Editing a nanobody against an enterococcal DUF960 protein

The target is a DUF960 domain-containing protein from Enterococcus, possibly a single domain of it: MAKEEKEMFQNKGQRYVTKGVMDSLPVEFQALCWNLIDQNVQKQLPLDYLQIFEFSTEKGNQKLVHRQEEPEERKEYLISPKLCLKSVSQKIWVIDSGEYQTMLLPEEY

The starting design is a nanobody of 123 residues: QVQLQESGGGLVQAGGSLRLSCAASERIFRRRSMGWFRQAPGREREFLAQITPFNGKTYYAESVKDRTTISRDNAKNTVYLEMNNLNADDTGIYFCAAGGLLRGRSVEDYDYWGQGTQVTVSS

Modelled complex:
Amino acid sequence: MAKEEKEMFQNKGQRYVTKGVMDSLPVEFQALCWNLIDQNVQKQLPLDYLQIFEFSTEKGNQKLVHRQEEPEERKEYLISPKLCLKSVSQKIWVIDSGEYQTMLLPEEY
Amino acid sequence: QVQLQESGGGLVQAGGSLRLSCAASERIFRRRSMGWFRQAPGREREFLAQITPFNGKTYYAESVKDRTTISRDNAKNTVYLEMNNLNADDTGIYFCAAGGLLRGRSVEDYDYWGQGTQVTVSS
């Protein structure tokens, strides 16, 4: 039963968001990304250190893809306009680097 | 200034083991996936193994996974490759590489490369 893998996203107390994300992603969508990670932690699902969120607009609807590379997982969401009326097309990374968790734009890394 | 430098190559007997090291500058090594590739004579560069930053997960090419180990020592900014039960097909130049946060098995997924170290397997 021994696991050599470090469990990711366990410590919520040290979360940061870059200026680039603050300038480009509504706070409602930022909260959604954190909540989706936290739901997967609560379900005890294995999480990769890199969580990828892809916001896009499709046929007038706000879409979000939440994915990770290992274990490979991908889930798609249609986001209600009641959450936020702003349309966003933006890729967001959330990284657990051990001591803290950072939400950032891929180009900021 | 050397960014990545492999060591530990040379002549090895068939059935023997390969143990390579790759020293990197801290700037390149930190927060990056590290990988090993090789290039046999007349063939393209082949992915062997990768180790991720932060959670230290390892990935191997299917052809070598049962006899290969990649590891990293973050305090020494060094990545290692061990391969056992060598045969003539393992002859080639072995390269250390540094990528980003994403996993990648292709040369294009890696930003920094060492100059390579020759490994020759004799019978």

Numbering is sequential along each chain, with no antibody scheme. All structures and effects on binding here are computed, not measured.

The nanobody's CDR2 sits against target Tyr49, which it touches with Thr52, Pro53, Phe54 and Asn55, while its Lys57 and Tyr59 reach toward the target's acidic loops. In CDR3, Leu101 and Leu102 lie on a hydrophobic patch around target Leu50 and Trp93, and Arg103 pairs with target Asp48 and Glu69. Arg31 of CDR1 meets the target's last residue, Tyr109. This is the first template, the best design so far, on which edits are made and against which they are judged.

The first design has arginine in place of the binder's Lys57, and it comes out about level with the template. Both residues form a salt bridge with target Glu5 and a hydrogen bond to the backbone of Glu70. Arginine adds a salt bridge to Asp48 and rests against Glu70, but loses the packing on Glu5. Either positive side chain seems to suit this acidic corner, and lysine stays.

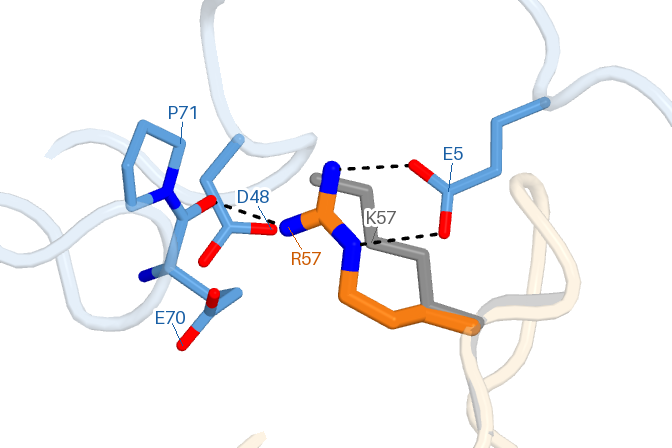
Arginine in place of Lys57 near target Glu5, Asp48 and Glu70, with the old side chain gray, the new one orange and the target's residues blue. In every panel, a dashed line is a polar contact in that particular model; the description keeps to bonds found in a majority of the models.

With asparagine in place of Leu102 and glycine in place of Arg103, the design falls far behind in the prediction and has no reliable placement on the target. The leucine covers target Leu50 and Trp93, and the arginine supplies the salt bridges to Asp48 and Glu69. Hydrophobic cover and positive charge go together, so their shares of the loss cannot be separated.

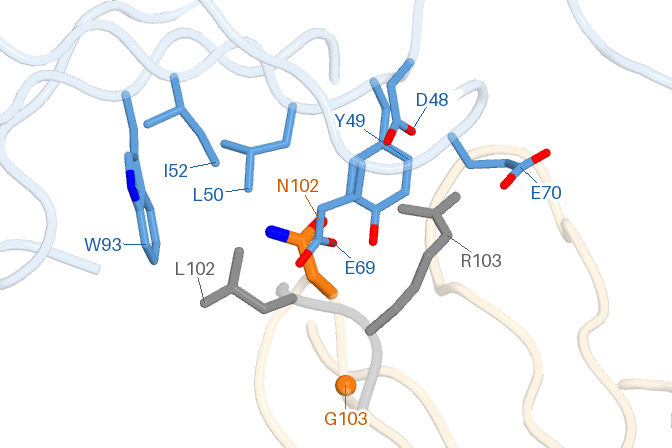
Asparagine and glycine in place of Leu102 and Arg103, overlaid on the template's pose, with target Asp48, Leu50, Glu69 and Trp93.

Serine in place of Phe54 scores far below the template. The binder's ring lies against target Tyr49, Ile95 and Ser97. A small polar side chain probably cannot cover that surface, and the predicted docking becomes uncertain.

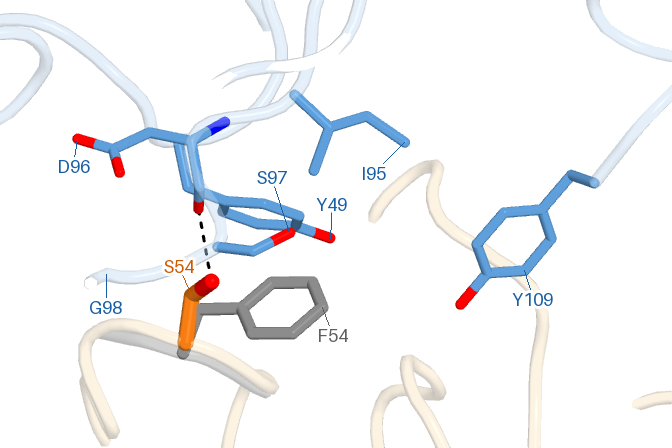
Serine in place of Phe54, beside target Tyr49, Ile95 and Ser97.

Next comes asparagine in place of Pro53, which lands far behind, without a dependable pose. The binder's proline rests on target Tyr49. Proline also restricts the backbone, so the edit may loosen CDR2 as well as remove a nonpolar contact.

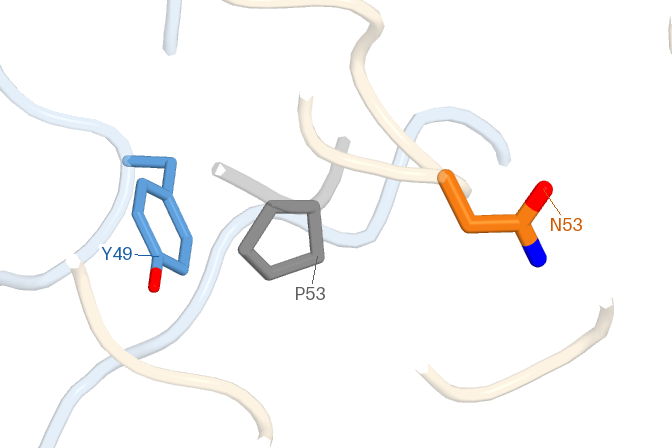
Asparagine in place of Pro53, next to target Tyr49.

Isoleucine in place of Pro53 also scores far below the template, and its position on the target is unresolved. Since a hydrophobic replacement fails just as the polar one does, the likely requirement beside target Tyr49 is proline's compact ring or the loop shape it imposes.

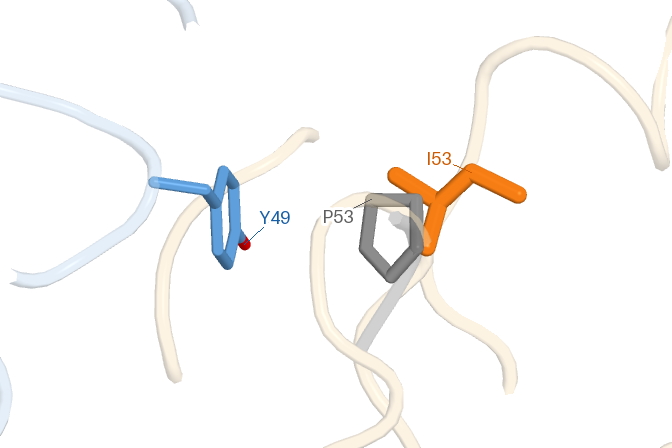
Isoleucine in place of Pro53, superimposed on the template's pose by target Tyr49.

A design with alanine in place of Phe54 comes out far behind, with no trustworthy docking. Alanine is nonpolar, but a methyl group has little reach across target Tyr49, Ile95 and Ser97. Taken with serine, this suggests that the missing ring is what matters.

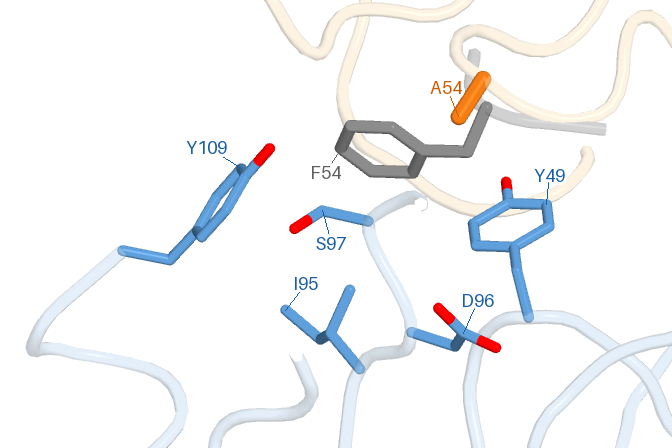
Alanine in place of Phe54, set on the template's pose with target Tyr49, Ile95 and Ser97.

Tryptophan in place of Arg103 puts the design far behind in the prediction, and no convincing complex forms. The binder's arginine sits among target Asp48, Glu69 and Glu70, forming salt bridges with Asp48 and Glu69. A bulky neutral ring cannot balance those charges and may not fit between them.

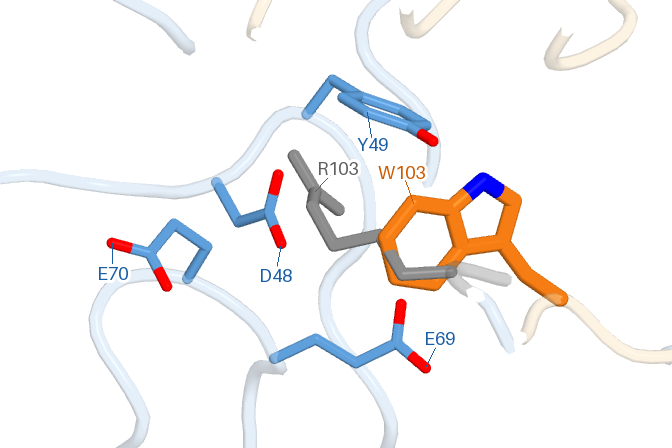
Tryptophan in place of Arg103, overlaid on the template's pose among target Asp48, Glu69 and Glu70.

In CDR1, lysine in place of Arg31 together with aspartate in place of Ser33 scores far below the template and leaves the pose in doubt. Arg31 packs against target Tyr109 and makes a backbone hydrogen bond with it, while Ser33 only grazes Tyr49. Lysine may pack less well, or aspartate may be unwelcome near an acidic surface; the pair does not tell which.

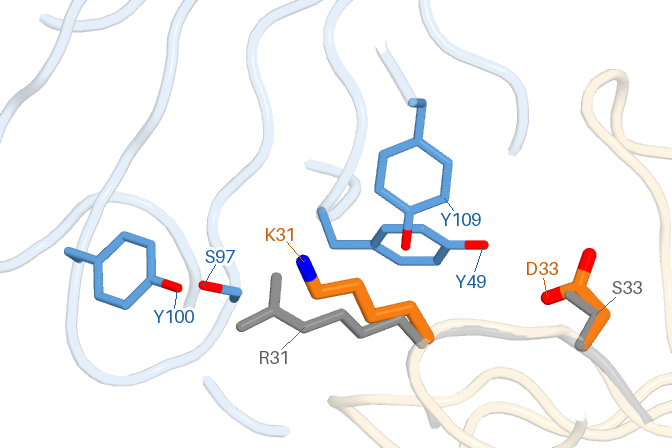
Lysine and aspartate in place of Arg31 and Ser33, superimposed on the template's pose near target Tyr49 and Tyr109.

With glutamine in place of Leu101, the design drops far behind and cannot be placed with confidence. The binder's leucine nestles among target Tyr49, Leu50, Trp93, Ile95 and Tyr109. Burying an amide in this largely hydrophobic pocket would probably cost hydrogen bonds to water with little in return.

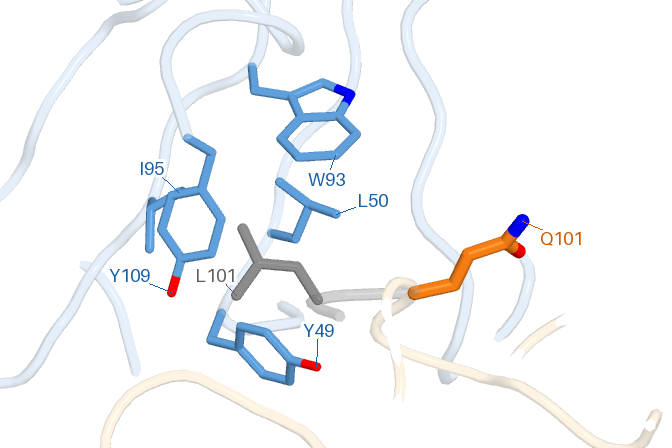
Glutamine in place of Leu101, set on the template's pose among target Tyr49, Leu50, Trp93, Ile95 and Tyr109.

Histidine in place of Tyr59, combined with isoleucine in place of Leu101, scores above the template. The tyrosine's contact with target Glu70 is lost, and histidine makes no lasting contact of its own. Isoleucine keeps leucine's pocket partners and its backbone hydrogen bond to target Tyr49. The contacts do not explain the gain, and neither edit can be credited alone. Both enter the new template.

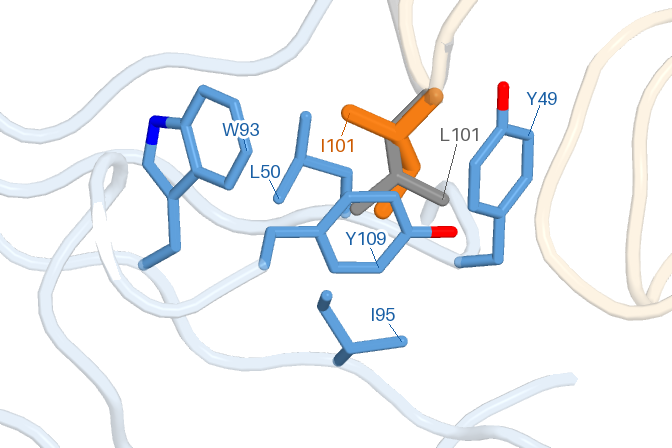
Isoleucine in place of Leu101, surrounded by target Tyr49, Leu50, Trp93, Ile95 and Tyr109.

Phenylalanine in place of Ile101 comes out far behind this new template, with no settled pose. The pocket lined by target Tyr49, Leu50, Trp93, Ile95 and Tyr109 accepts leucine and isoleucine, so the ring is presumably too large or the wrong shape, hydrophobic though it is.

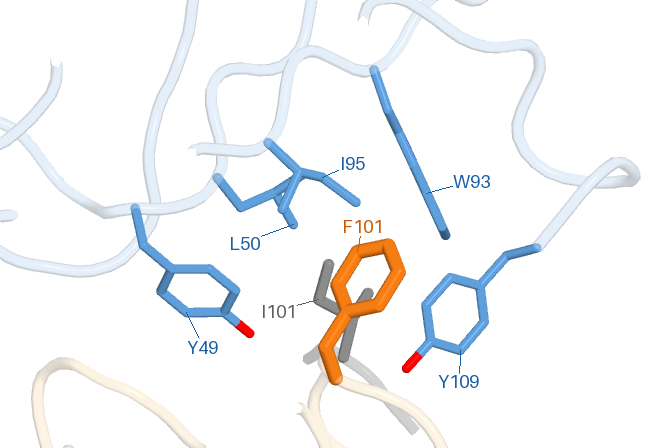
Phenylalanine in place of Ile101, with target Tyr49, Leu50, Trp93, Ile95 and Tyr109.

Tyrosine in place of Phe54 comes out ahead in the prediction. The binder's ring still lies on target Tyr49, Ile95 and Ser97, and there is now a hydrogen bond to Tyr109. The added hydroxyl probably accounts for the gain, offering a polar contact while preserving the surface that serine and alanine lack. Tyr54 is carried forward.

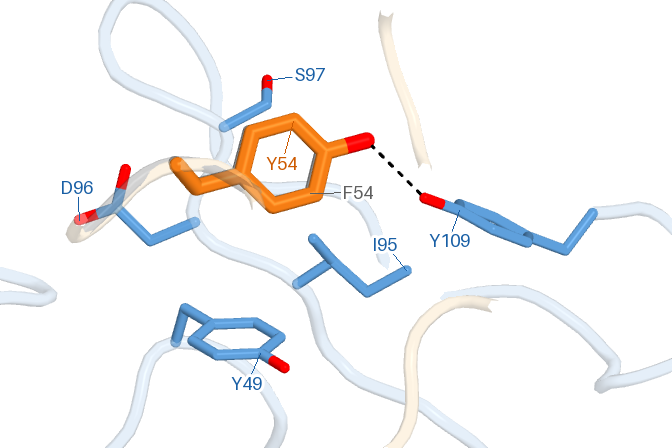
Tyrosine in place of Phe54, beside target Tyr49, Ile95, Ser97 and Tyr109.

With phenylalanine in place of Leu102, the design scores above the template. In that template the leucine packs only against target Glu69, no longer reaching Leu50 and Trp93 as it does in the starting design. Phenylalanine keeps Glu69, regains Leu50 and Trp93, and extends to Ile52. The larger ring appears to cover this hydrophobic strand surface more fully, and Phe102 joins the template.

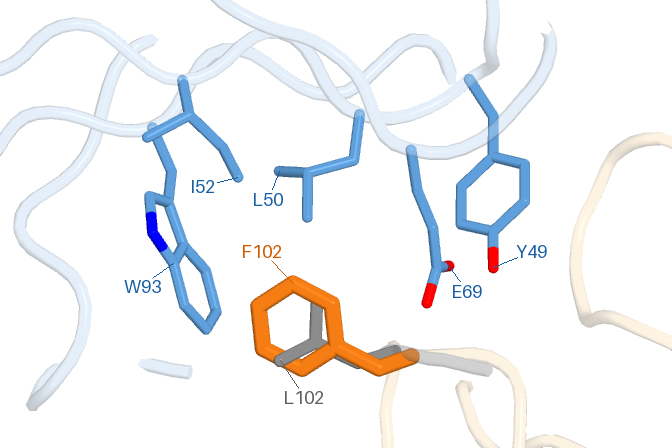
Phenylalanine in place of Leu102, near target Leu50, Ile52, Glu69 and Trp93.

Valine in place of Ile101 leaves the design far behind, and its docking is unreliable. Valine branches like isoleucine but is one carbon shorter, so it may leave a gap against target Leu50, Trp93 and Ile95. Alongside phenylalanine, it points to a narrow size range for this pocket.

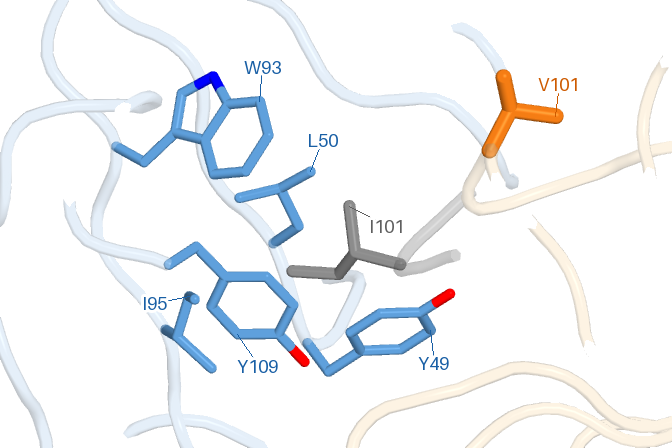
Valine in place of Ile101, overlaid on the template's pose with target Tyr49, Leu50, Trp93, Ile95 and Tyr109.

Leucine in place of Ile101, paired with histidine in place of Arg103, scores far below the template. Leucine keeps the same pocket contacts. Histidine hydrogen-bonds to target Asp48, packs on Tyr49, Glu69 and Glu70, and retains the backbone hydrogen bond to Glu69, but the salt bridges disappear. Lost charge is a plausible cause, as with tryptophan, although the return to leucine may contribute.

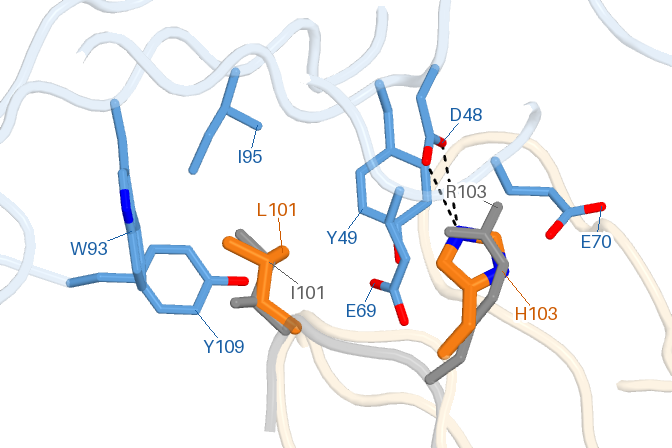
Leucine and histidine in place of Ile101 and Arg103, with target Asp48, Tyr49, Glu69, Glu70 and Trp93.

A design with phenylalanine in place of Tyr54 and methionine in place of Asn55 ends up far behind in the prediction. Phenylalanine touches target Tyr109 but cannot hydrogen-bond to it. The template's Asn55 hydrogen-bonds to target Asp48 and packs on Met8 and Tyr49; methionine keeps only Met8 and shifts toward Asp96, Ser97 and Gly98. Undoing the earlier gain at position 54 likely costs something, but methionine's share is unknown.

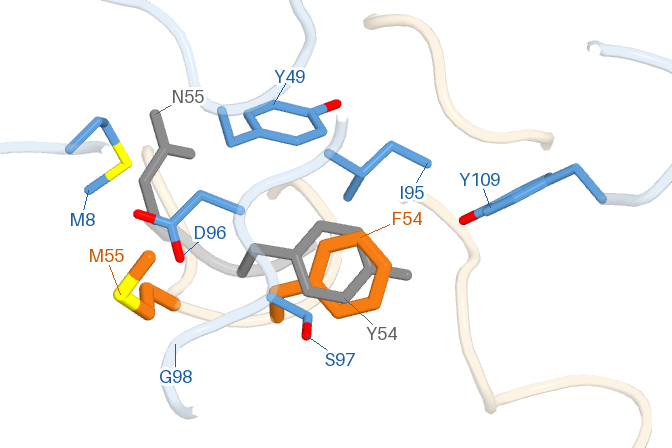
Phenylalanine and methionine in place of Tyr54 and Asn55, near target Met8, Tyr49, Ser97 and Tyr109.

Histidine in place of Phe102 scores below the template. It gains a hydrogen bond to target Glu69 and still packs on Glu69 and Trp93, but lets go of Leu50 and Ile52. Next door, the binder's Arg103 loses its packing and backbone hydrogen bond with Glu69. The new polar contact apparently does not repay these losses, and phenylalanine stays.

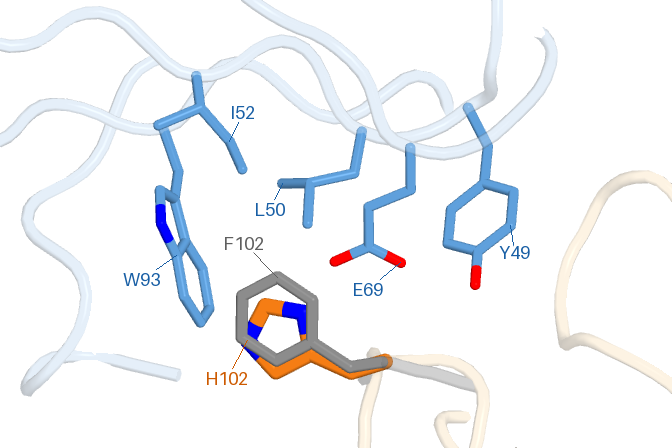
Histidine in place of Phe102, beside target Leu50, Ile52, Glu69 and Trp93.

The best design overall carries Tyr54, His59, Ile101 and Phe102. It comes out far ahead of the starting design in the prediction, and its interface is modelled with confidence: QVQLQESGGGLVQAGGSLRLSCAASERIFRRRSMGWFRQAPGREREFLAQITPYNGKTHYAESVKDRTTISRDNAKNTVYLEMNNLNADDTGIYFCAAGGIFRGRSVEDYDYWGQGTQVTVSS

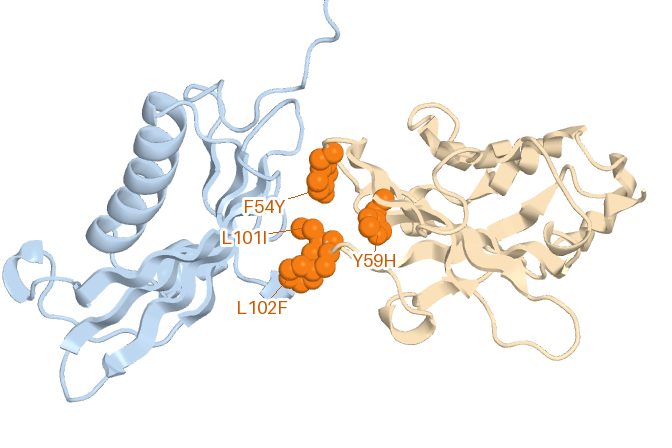
The whole final complex, with the target pale blue, the binder pale orange and the side chains that differ from the start as orange spheres.

Against this target, the predictions favor a closely fitted hydrophobic center with polar contacts around it. Binder position 101 needs an aliphatic side chain the size of isoleucine or leucine for the pocket of target Tyr49, Leu50, Trp93, Ile95 and Tyr109; valine, phenylalanine and glutamine are best avoided. Position 102 prefers phenylalanine, spanning target Leu50, Ile52 and Trp93, to leucine or the more polar histidine. In CDR2, the predictions favor proline at 53 against target Tyr49 and an aromatic ring at 54, ideally tyrosine with its hydrogen bond to target Tyr109. Small side chains at 54 fare poorly.

The target's acidic rim calls for positive charge: arginine at binder position 103 for target Asp48 and Glu69, and lysine or arginine at 57 for target Glu5. Every design lacking Arg103 falls far behind. The binder's Arg31, Ser33 and Asn55 are changed only in paired edits, so keeping them is the cautious choice, while position 59 does not seem to need a target contact. An extra polar contact is favored where the existing packing survives, and is best avoided where it costs hydrophobic cover.